User: A tyrosine flanked by two arginines, one right after it and one three positions before, stands out on this target, a xylosyltransferase oxt-like protein from Mytilus, possibly a single domain of it. The binder is a 63-residue minibinder.

Target sequence: MNPDVSPTAAVSCLIKTCQNGNCVNDSCQCTPNYAGDYCQKAYSLSGCYWNDLPVELIIPLITPQICVDACIKGSYEYAGLRIGYRCKCGTNISDPFQAAMSACDVDCNGDSAYKCGGAQAMSIYHIV

Starting binder: KKTIEEITILYLNSLSLEELKEYLKAVEQEMKTNKGNSYDQRKNLKKIIKILKIFIKEKKKKQ

Computed backbone of the complex, before any changes:
């Protein structure tokens, strides 16, 4: 266990200014298609892909915005969602292999209004 | 580029105490119900549980 693992204090809404969202309880609540600590990054769905991405996080109550935000924290340019709760991050879609959108048919565990990839395919978002 | 561990720490640091508690419940449930997980997936879940418990304790001290 790394001894440096501990939380840091959130920046107060009294001094925090969110670009594309509102500050609530010391965190920015971003409008759709924006993410980041200050909602400063736009993102959009690139499509459904058979490709993989190298960095995996498990986010049990995932939404596309939550996964994108995690990937922004790692300085990645792509966020991919698979099997309703897995988040993957990468720098590019090397040699893209696009799937039909029907292959990305699994609802996001955190919000069933969105699809979070499929059993084998990944819903991939580009972060601008 | 950051590692999986670094990203996890930054993500968890952005969560409130209540969100951390909900996350811990969800990860513990995933460990119990997904017994067919690969060795690497289960190892990663165990790491996340340890980190979550640390973060919850630390955030409780600051309230």
């Amino acid at each position: 266990m790394n001894p440096d693992v501990s939380p840091t204090a959130a920046v107060s809404c009294l001094i925090k200014t969110c670009q594309n969202g509102n500050c609530v309880n010391d965190s920015c609540q971003c409008t759709p298609n924006y993410a980041g600590d200050y909602c400063q990054k736009a993102y959009s769905l690139s499509g459904c892909y058979w490709n993989d991405l190298p960095v995996e996080l498990i986010i049990p109550l995932i939404t596309p915005q939550i996964c994108v935000d995690a990937c922004i924290k790692g300085s990645y340019e792509y966020a991919g969602l698979r099997i309703g709760y897995r988040c993957k991050c990468g720098t590019n879609i090397s040699d893209p292999f696009q799937a039909a959108m029907s292959a990305c048919d699994v609802d996001c565990n955190g919000d069933s209004a969105y699809k979070c990839g499929g059993a084998q395919a990944m819903s991939i978002y580009h972060i601008v | 580029k950051k590692t999986i561990e670094e990203i996890t720490i930054l993500y968890l640091n952005s969560l409130s105490l209540e969100e951390l508690k909900e996350y811990l419940k969800a990860v513990e449930q995933e460990m119990k119900t997904n017994k067919g997980n690969s060795y690497d997936q289960r190892k990663n879940l165990k790491k996340i549980i340890k980190i979550l418990k640390i973060f919850i304790k630390e955030k409780k001290k600051k309230q």

How should I read your answers?

Model: Every structure and binding effect here is inferred by computation, not observed. Each candidate is compared with the parent, the best design so far. The starting binder has no reliably placed pose, so its contacts are unknown.

User: T8F replaces a threonine in the binder's first helix with phenylalanine. Is this variant predicted to be a stronger binder?

Model: Thr8 has no known partner. No, the prediction is a weaker binder. The pose stays uncertain, so nothing shows whether the ring finds a surface to rest on.

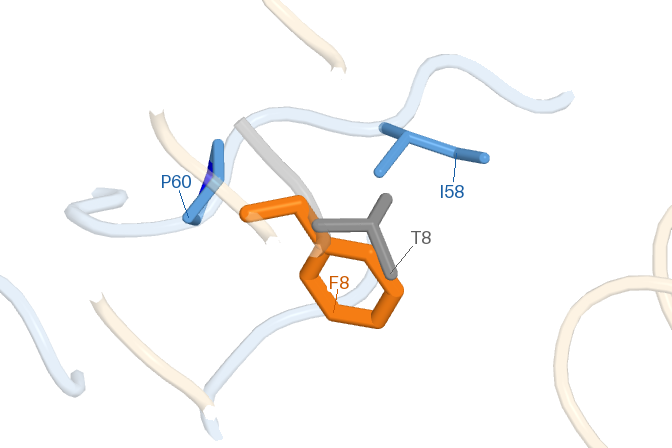
T8F near target Ile58 and Pro60, with the old binder laid onto the new pose, the old side chain gray, the new one orange and target residues blue. Here and below, any dashes link polar atoms that lie close in one sampled model; the text follows the consensus of the predictions, so the two can differ.

User: K1E reverses the charge at the binder's flexible N-terminus. Tell me plainly whether it helps or harms predicted binding.

Model: Lys1 has no assignable contacts. The substitution harms predicted binding. The positive charge may matter, but the candidate has no dependable pose to check that against.

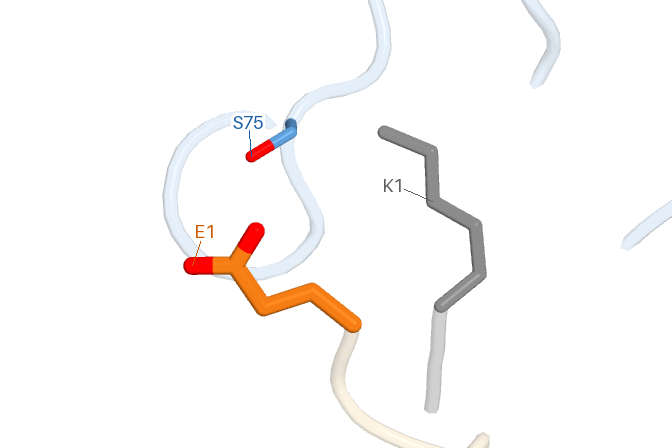
K1E near target Ser75, with the old binder laid onto the new pose.

User: Are K1S and T8G together harmful or helpful to the modelled complex?

Model: Neither old residue has a known partner. The pair is predicted to be harmful, and the pose remains unresolved. Glycine tends to destabilize a helix and serine drops lysine's charge, so either could be responsible.

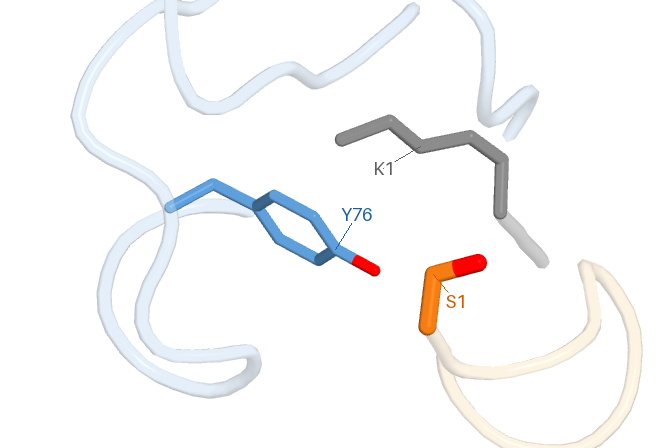
K1S near target Tyr76, with the old binder laid onto the new pose.

User: D40T removes a negative charge from the binder's third helix. Does it reduce predicted affinity?

Model: Asp40 cannot be tied to any target residue. No, predicted affinity seems steady. The binder is still not reliably placed, and this charge appears to matter little. The parent stays.

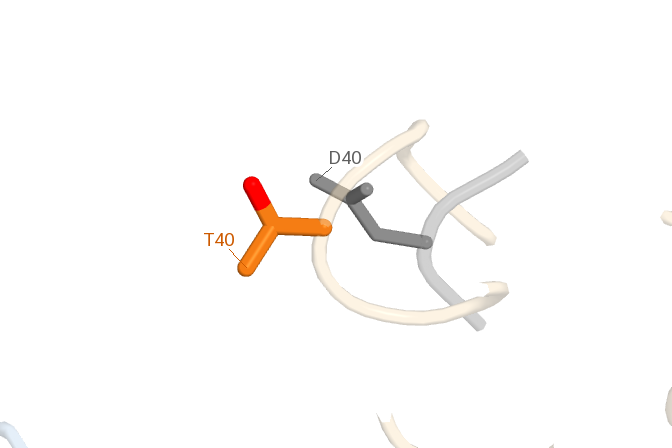
D40T, with no target residue close enough to be drawn.

User: Y23L sits in the binder's second helix. Would one expect this variant to bind less well than the parent?

Model: What Tyr23 touches is unsettled. Yes, weaker binding is predicted. Leucine is hydrophobic but lacks the broad ring and hydroxyl, which may matter, though no firm pose shows how.

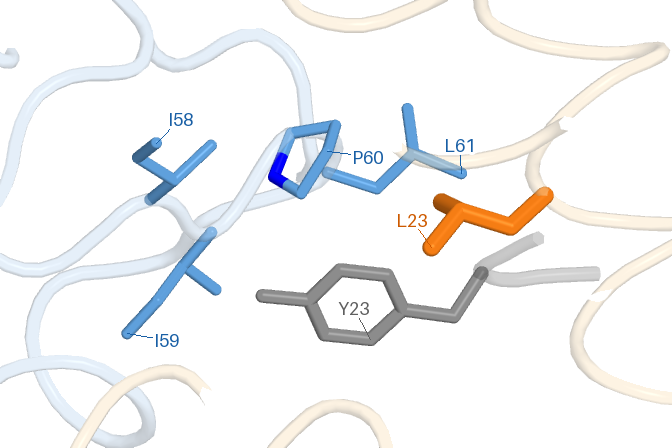
Y23L near target Ile58, Ile59, Pro60 and Leu61.

User: Could L10N, in the binder's first helix, weaken the predicted interaction?

Model: Leu10 has no established contacts. Yes, it likely weakens the modelled interaction. The pose is still uncertain, but asparagine is more polar and a poorer helix former than leucine, and either property might cost something.

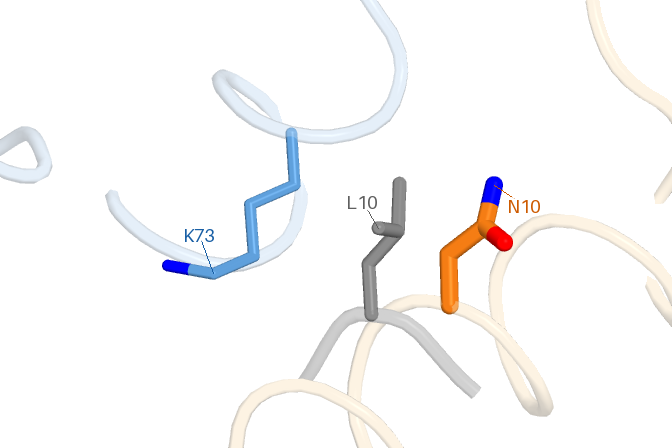
L10N near target Lys73.

User: Q41I puts a hydrophobic side chain in the binder's third helix. Is this variant predicted to be a stronger binder?

Model: Gln41 has no known partner. No, it is predicted to bind about as well, so the parent stays. No trustworthy pose emerges, and extra hydrophobicity here seems to buy nothing.

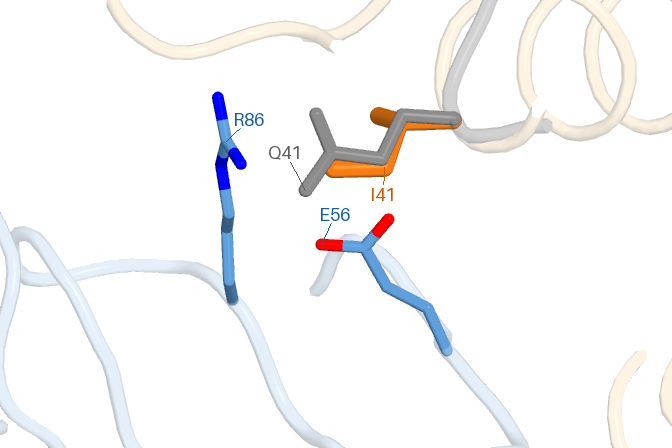
Q41I near target Glu56 and Arg86, with the old binder laid onto the new pose.

User: Tell me plainly whether K1Q with Y23W helps or harms predicted binding.

Model: The contacts of Lys1 and Tyr23 are unknown. The combination harms predicted binding and leaves the pose unsettled. Other substitutions at each position also fare worse, so I cannot divide the blame between the lost charge and the larger ring.

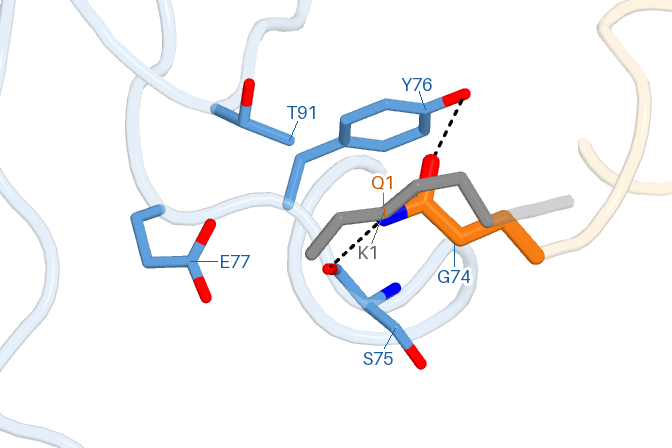
K1Q near target Gly74, Ser75, Tyr76, Glu77 and Thr91.

User: K2A shortens the next lysine in the binder's terminal loop. Is it harmful or helpful to the modelled complex?

Model: Lys2 has no assignable partner. The substitution is predicted to be harmful. Alanine gives up both reach and charge, and with no reliable pose I cannot say which counts.

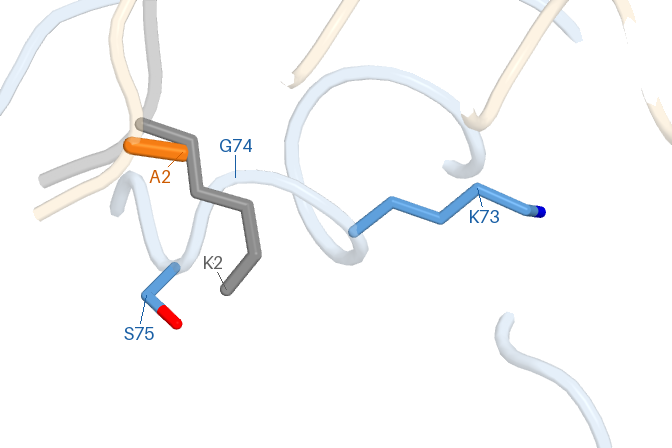
K2A near target Lys73, Gly74 and Ser75.

User: Does L10D reduce the binder's predicted affinity?

Model: Leu10's partners are still unknown. Yes, predicted affinity seems to decrease, again without a firm pose. Asparagine and aspartate both fare worse, which suggests that this position prefers a hydrophobic, helix-friendly side chain.

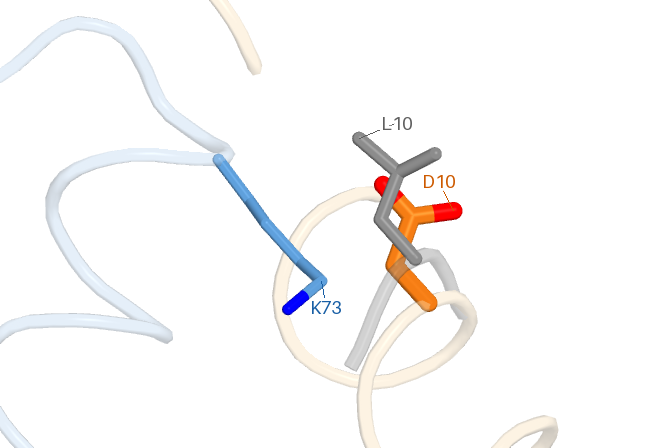
L10D near target Lys73.

User: Would one expect the K2S variant to bind less well than the parent?

Model: Lys2 still has no defined contacts. Yes, weaker binding is predicted, and the placement remains doubtful. Serine, like alanine, is short and uncharged, so lysine's length or charge is probably useful.

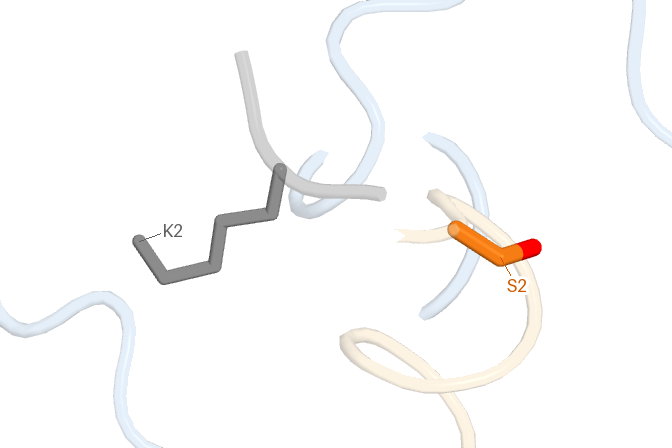
K2S, with the old binder laid onto the new pose and no target residue close enough to be drawn.

User: F55L and E58L both lie late in the binder's third helix. Could they weaken the predicted interaction?

Model: Neither Phe55 nor Glu58 has known contacts. Yes, the pair likely weakens the modelled interaction. Losing a ring or a charge might disturb the binder's own fold, but there is no dependable pose and neither substitution is tried alone.

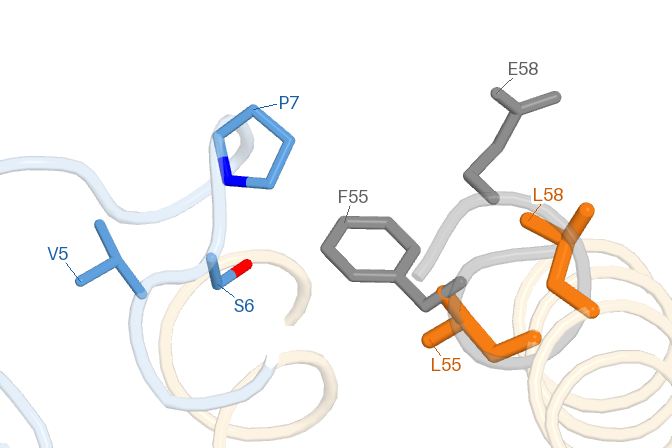
F55L and E58L near target Val5, Ser6 and Pro7.

User: I54T and E58S put small polar residues in that same stretch. Is this variant predicted to be a stronger binder?

Model: Ile54 and Glu58 have no established partners. No, it is predicted to bind about as well, and its pose is still uncertain. Both side chains may be dispensable, unless the effects cancel. The parent remains the starting binder.

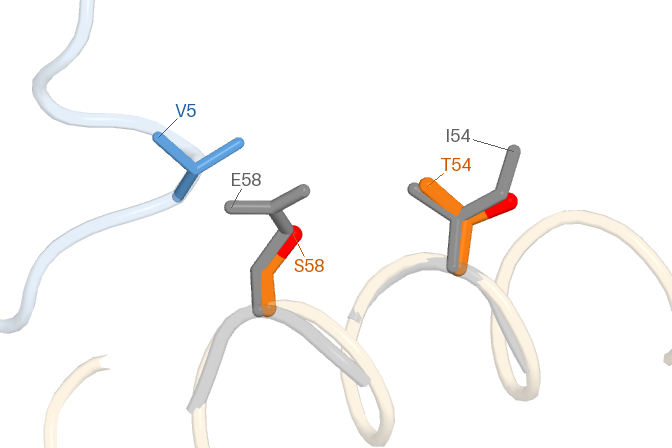
E58S and I54T near target Val5, with the old binder laid onto the new pose.

User: V27G is in the binder's second helix and Q41D in its third. Tell me plainly whether the pair helps or harms predicted binding.

Model: Neither Val27 nor Gln41 has known contacts. The pair helps predicted binding by a large margin, and this candidate becomes the parent.

There is now a pose to read. Binder Asp41 forms salt bridges with target Arg82 and Arg86, and it also lies against Arg86 and hydrogen bonds to its backbone. Binder Gly27 only grazes target Pro60. A carboxylate suits two neighbouring arginines, and removing valine may let the second helix sit closer. Both explanations are plausible, and neither substitution can take sole credit.

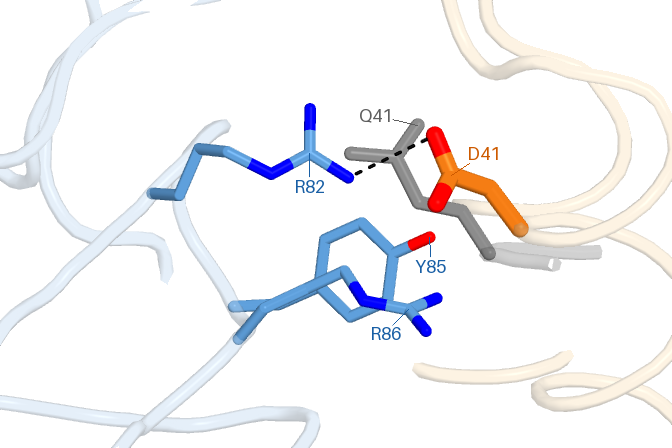
Q41D near target Arg82, Tyr85 and Arg86, with the old binder laid onto the new pose.

User: Y11L is in the binder's first helix. Is it harmful or helpful to the modelled complex?

Model: Tyr11 rests against target Ile59 and Ile66. The substitution is predicted to be helpful, and it is carried forward. Leu11 keeps the Ile59 contact and gives up Ile66, while binder Leu10 gains a contact with target Lys73. The smaller side chain probably lets the helix settle more snugly while still offering a hydrophobic partner to Ile59.

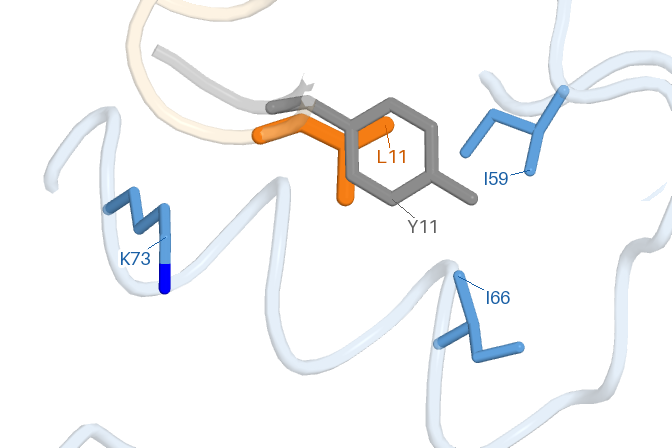
Y11L near target Ile59, Ile66 and Lys73.

User: Do K1Q and D41M together reduce predicted affinity?

Model: Binder Lys1 hydrogen bonds to the backbone of target Ser75 and touches Tyr76 and Thr91. Binder Asp41 lies against target Arg86 and forms a salt bridge with it. Yes, predicted affinity seems to decrease, so the parent stays.

Gln1 retains only Tyr76. Met41 touches target Ile83 and Arg86 but cannot form a salt bridge, and binder Lys35 loses its contact and backbone hydrogen bond with Ile83. Hydrophobic contact may be a poor trade for charge pairing here, although the losses at position 1 could also contribute.

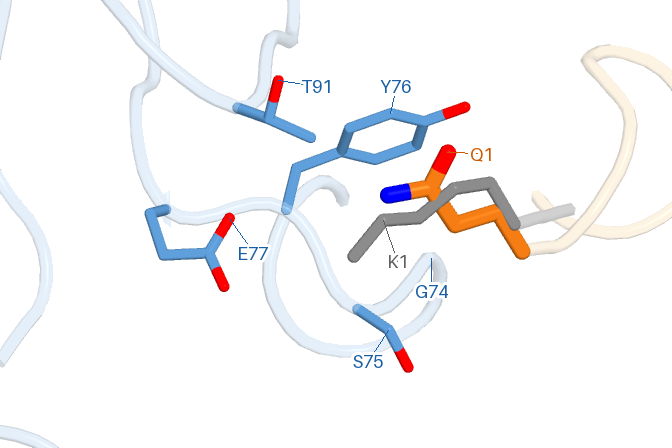
K1Q near target Gly74, Ser75, Tyr76, Glu77 and Thr91.

User: E30F is in the binder's second helix. Would one expect this variant to bind less well than the parent?

Model: Glu30 leans on target Tyr85 and hydrogen bonds to Asn109. No, comparable binding is predicted, and the parent keeps Glu30.

Phe30 still meets Tyr85 but cannot make the hydrogen bond. Binder Lys35 lets go of target Ile83, and binder Asp41 loses its close packing with Arg86. Elsewhere, binder Lys2 gains a backbone-to-backbone hydrogen bond with target Gly74, and binder Asn13 reaches target Pro7 and the backbone of target Thr8. The gains and losses seem to cancel.

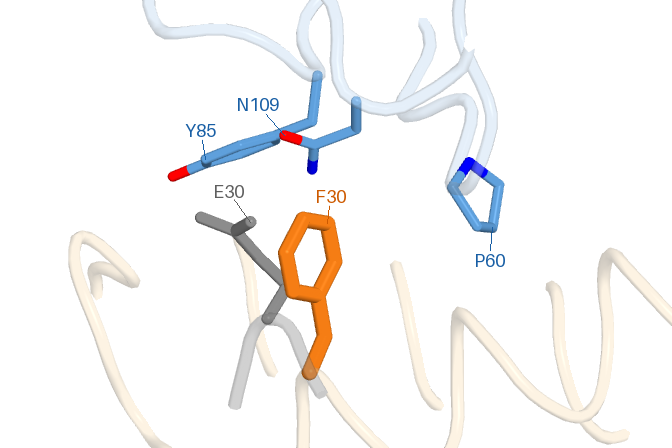
E30F near target Pro60, Tyr85 and Asn109.

User: Could T8F, made on the current parent, weaken the predicted interaction?

Model: Binder Thr8 only brushes target Leu57. Weakening is unlikely: the substitution is predicted to strengthen the interaction, and it joins the parent.

Phe8 sits firmly against Leu57. Binder Ile7 leaves target Leu57 and Gly74 for Lys73, which binder Lys2 now also touches, while binder Lys1 loses its hydrogen bond to the Ser75 backbone. The ring probably covers a hydrophobic surface that threonine hardly reaches. The same substitution fares worse on the starting binder, so its benefit seems to depend on the other substitutions first positioning this helix.

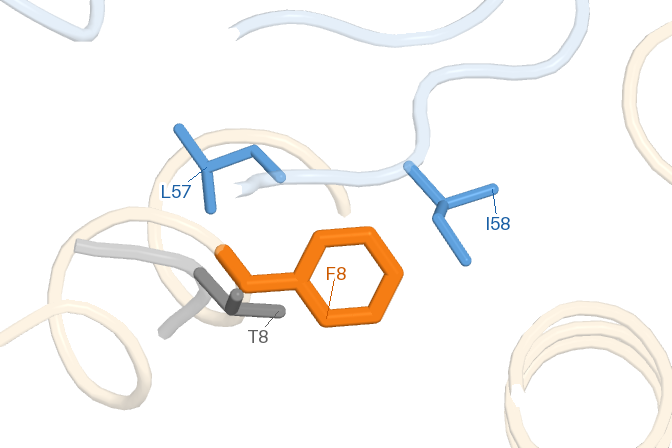
T8F near target Leu57 and Ile58.

User: Is the K1H variant predicted to be a stronger binder?

Model: Binder Lys1 now just skims target Gly74 and Ser75. No, the prediction is a weaker binder, so Lys1 stays.

His1 touches and hydrogen bonds to target Tyr76, and binder Ile7 regains Gly74. However, binder Lys2 loses target Lys73, and binder Ile4 loses Leu57. A new terminal contact may pull the first helix away from better ones. Every candidate replacing Lys1 fares worse, so its charge or flexibility may matter in a way its slight contacts do not explain.

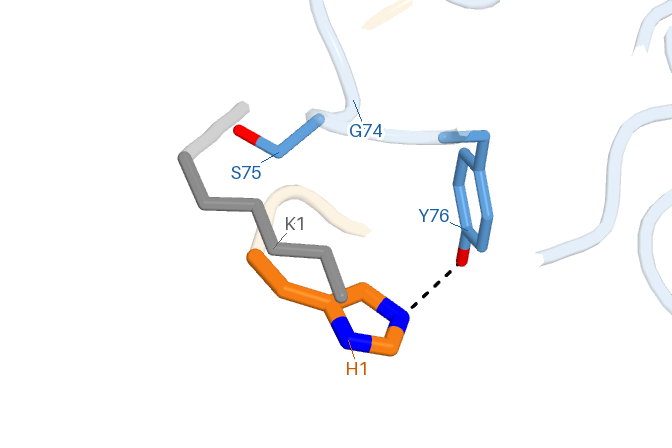
K1H near target Gly74, Ser75 and Tyr76.

User: Which design comes out best overall?

Model: The one carrying T8F, Y11L, V27G and Q41D. It is predicted to bind far better than the starting binder, and its modelled interface is confident.

Final binder: KKTIEEIFILLLNSLSLEELKEYLKAGEQEMKTNKGNSYDDRKNLKKIIKILKIFIKEKKKKQ

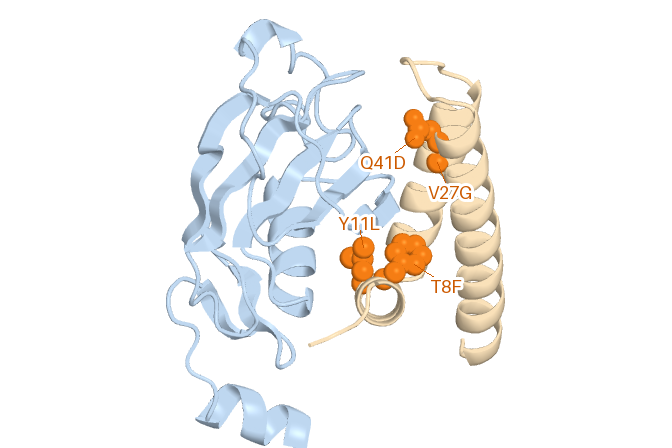
The whole final complex, with the target pale blue, the binder pale orange and the side chains that differ from the start as orange spheres.

User: What does this target want from a binder?

Model: The predictions favor hydrophobic cover along the target stretch from Val55 to Leu61. Binder Ile4 meets Val55 and Leu57, Phe8 meets Leu57, and Leu11 meets Ile59. Binder Tyr23 spans Ile59, Pro60 and Leu61, supported by Ala26 on Pro60 and Leu61, and Ile48 on Ile58 and Pro60. Size matters by position: a ring suits position 8 once the helix is placed, and leucine does better than tyrosine at 11. Nearby, binder Lys2, Ile7 and Leu10 lie against target Lys73, with Ile7 also reaching Ala70.

At the polar end of the site, the predictions favor aspartate at binder position 41, facing target Arg82 and Arg86, together with glycine at 27. Target Tyr85 is surrounded by binder Glu30, Asn37 and Leu45, with Asn37 supplying a hydrogen bond. Binder Glu30 and Lys35 hydrogen bond to target Asn109, and Lys35 also touches Ile83. Position 30 tolerates phenylalanine without a predicted gain.

The predictions argue against replacing Lys1, shortening Lys2, putting asparagine or aspartate at position 10, or swapping Tyr23 for leucine, though much of that evidence comes from candidates with uncertain poses. They also give no support to hydrophobic residues at position 41, where the target's arginines appear to want a negative charge.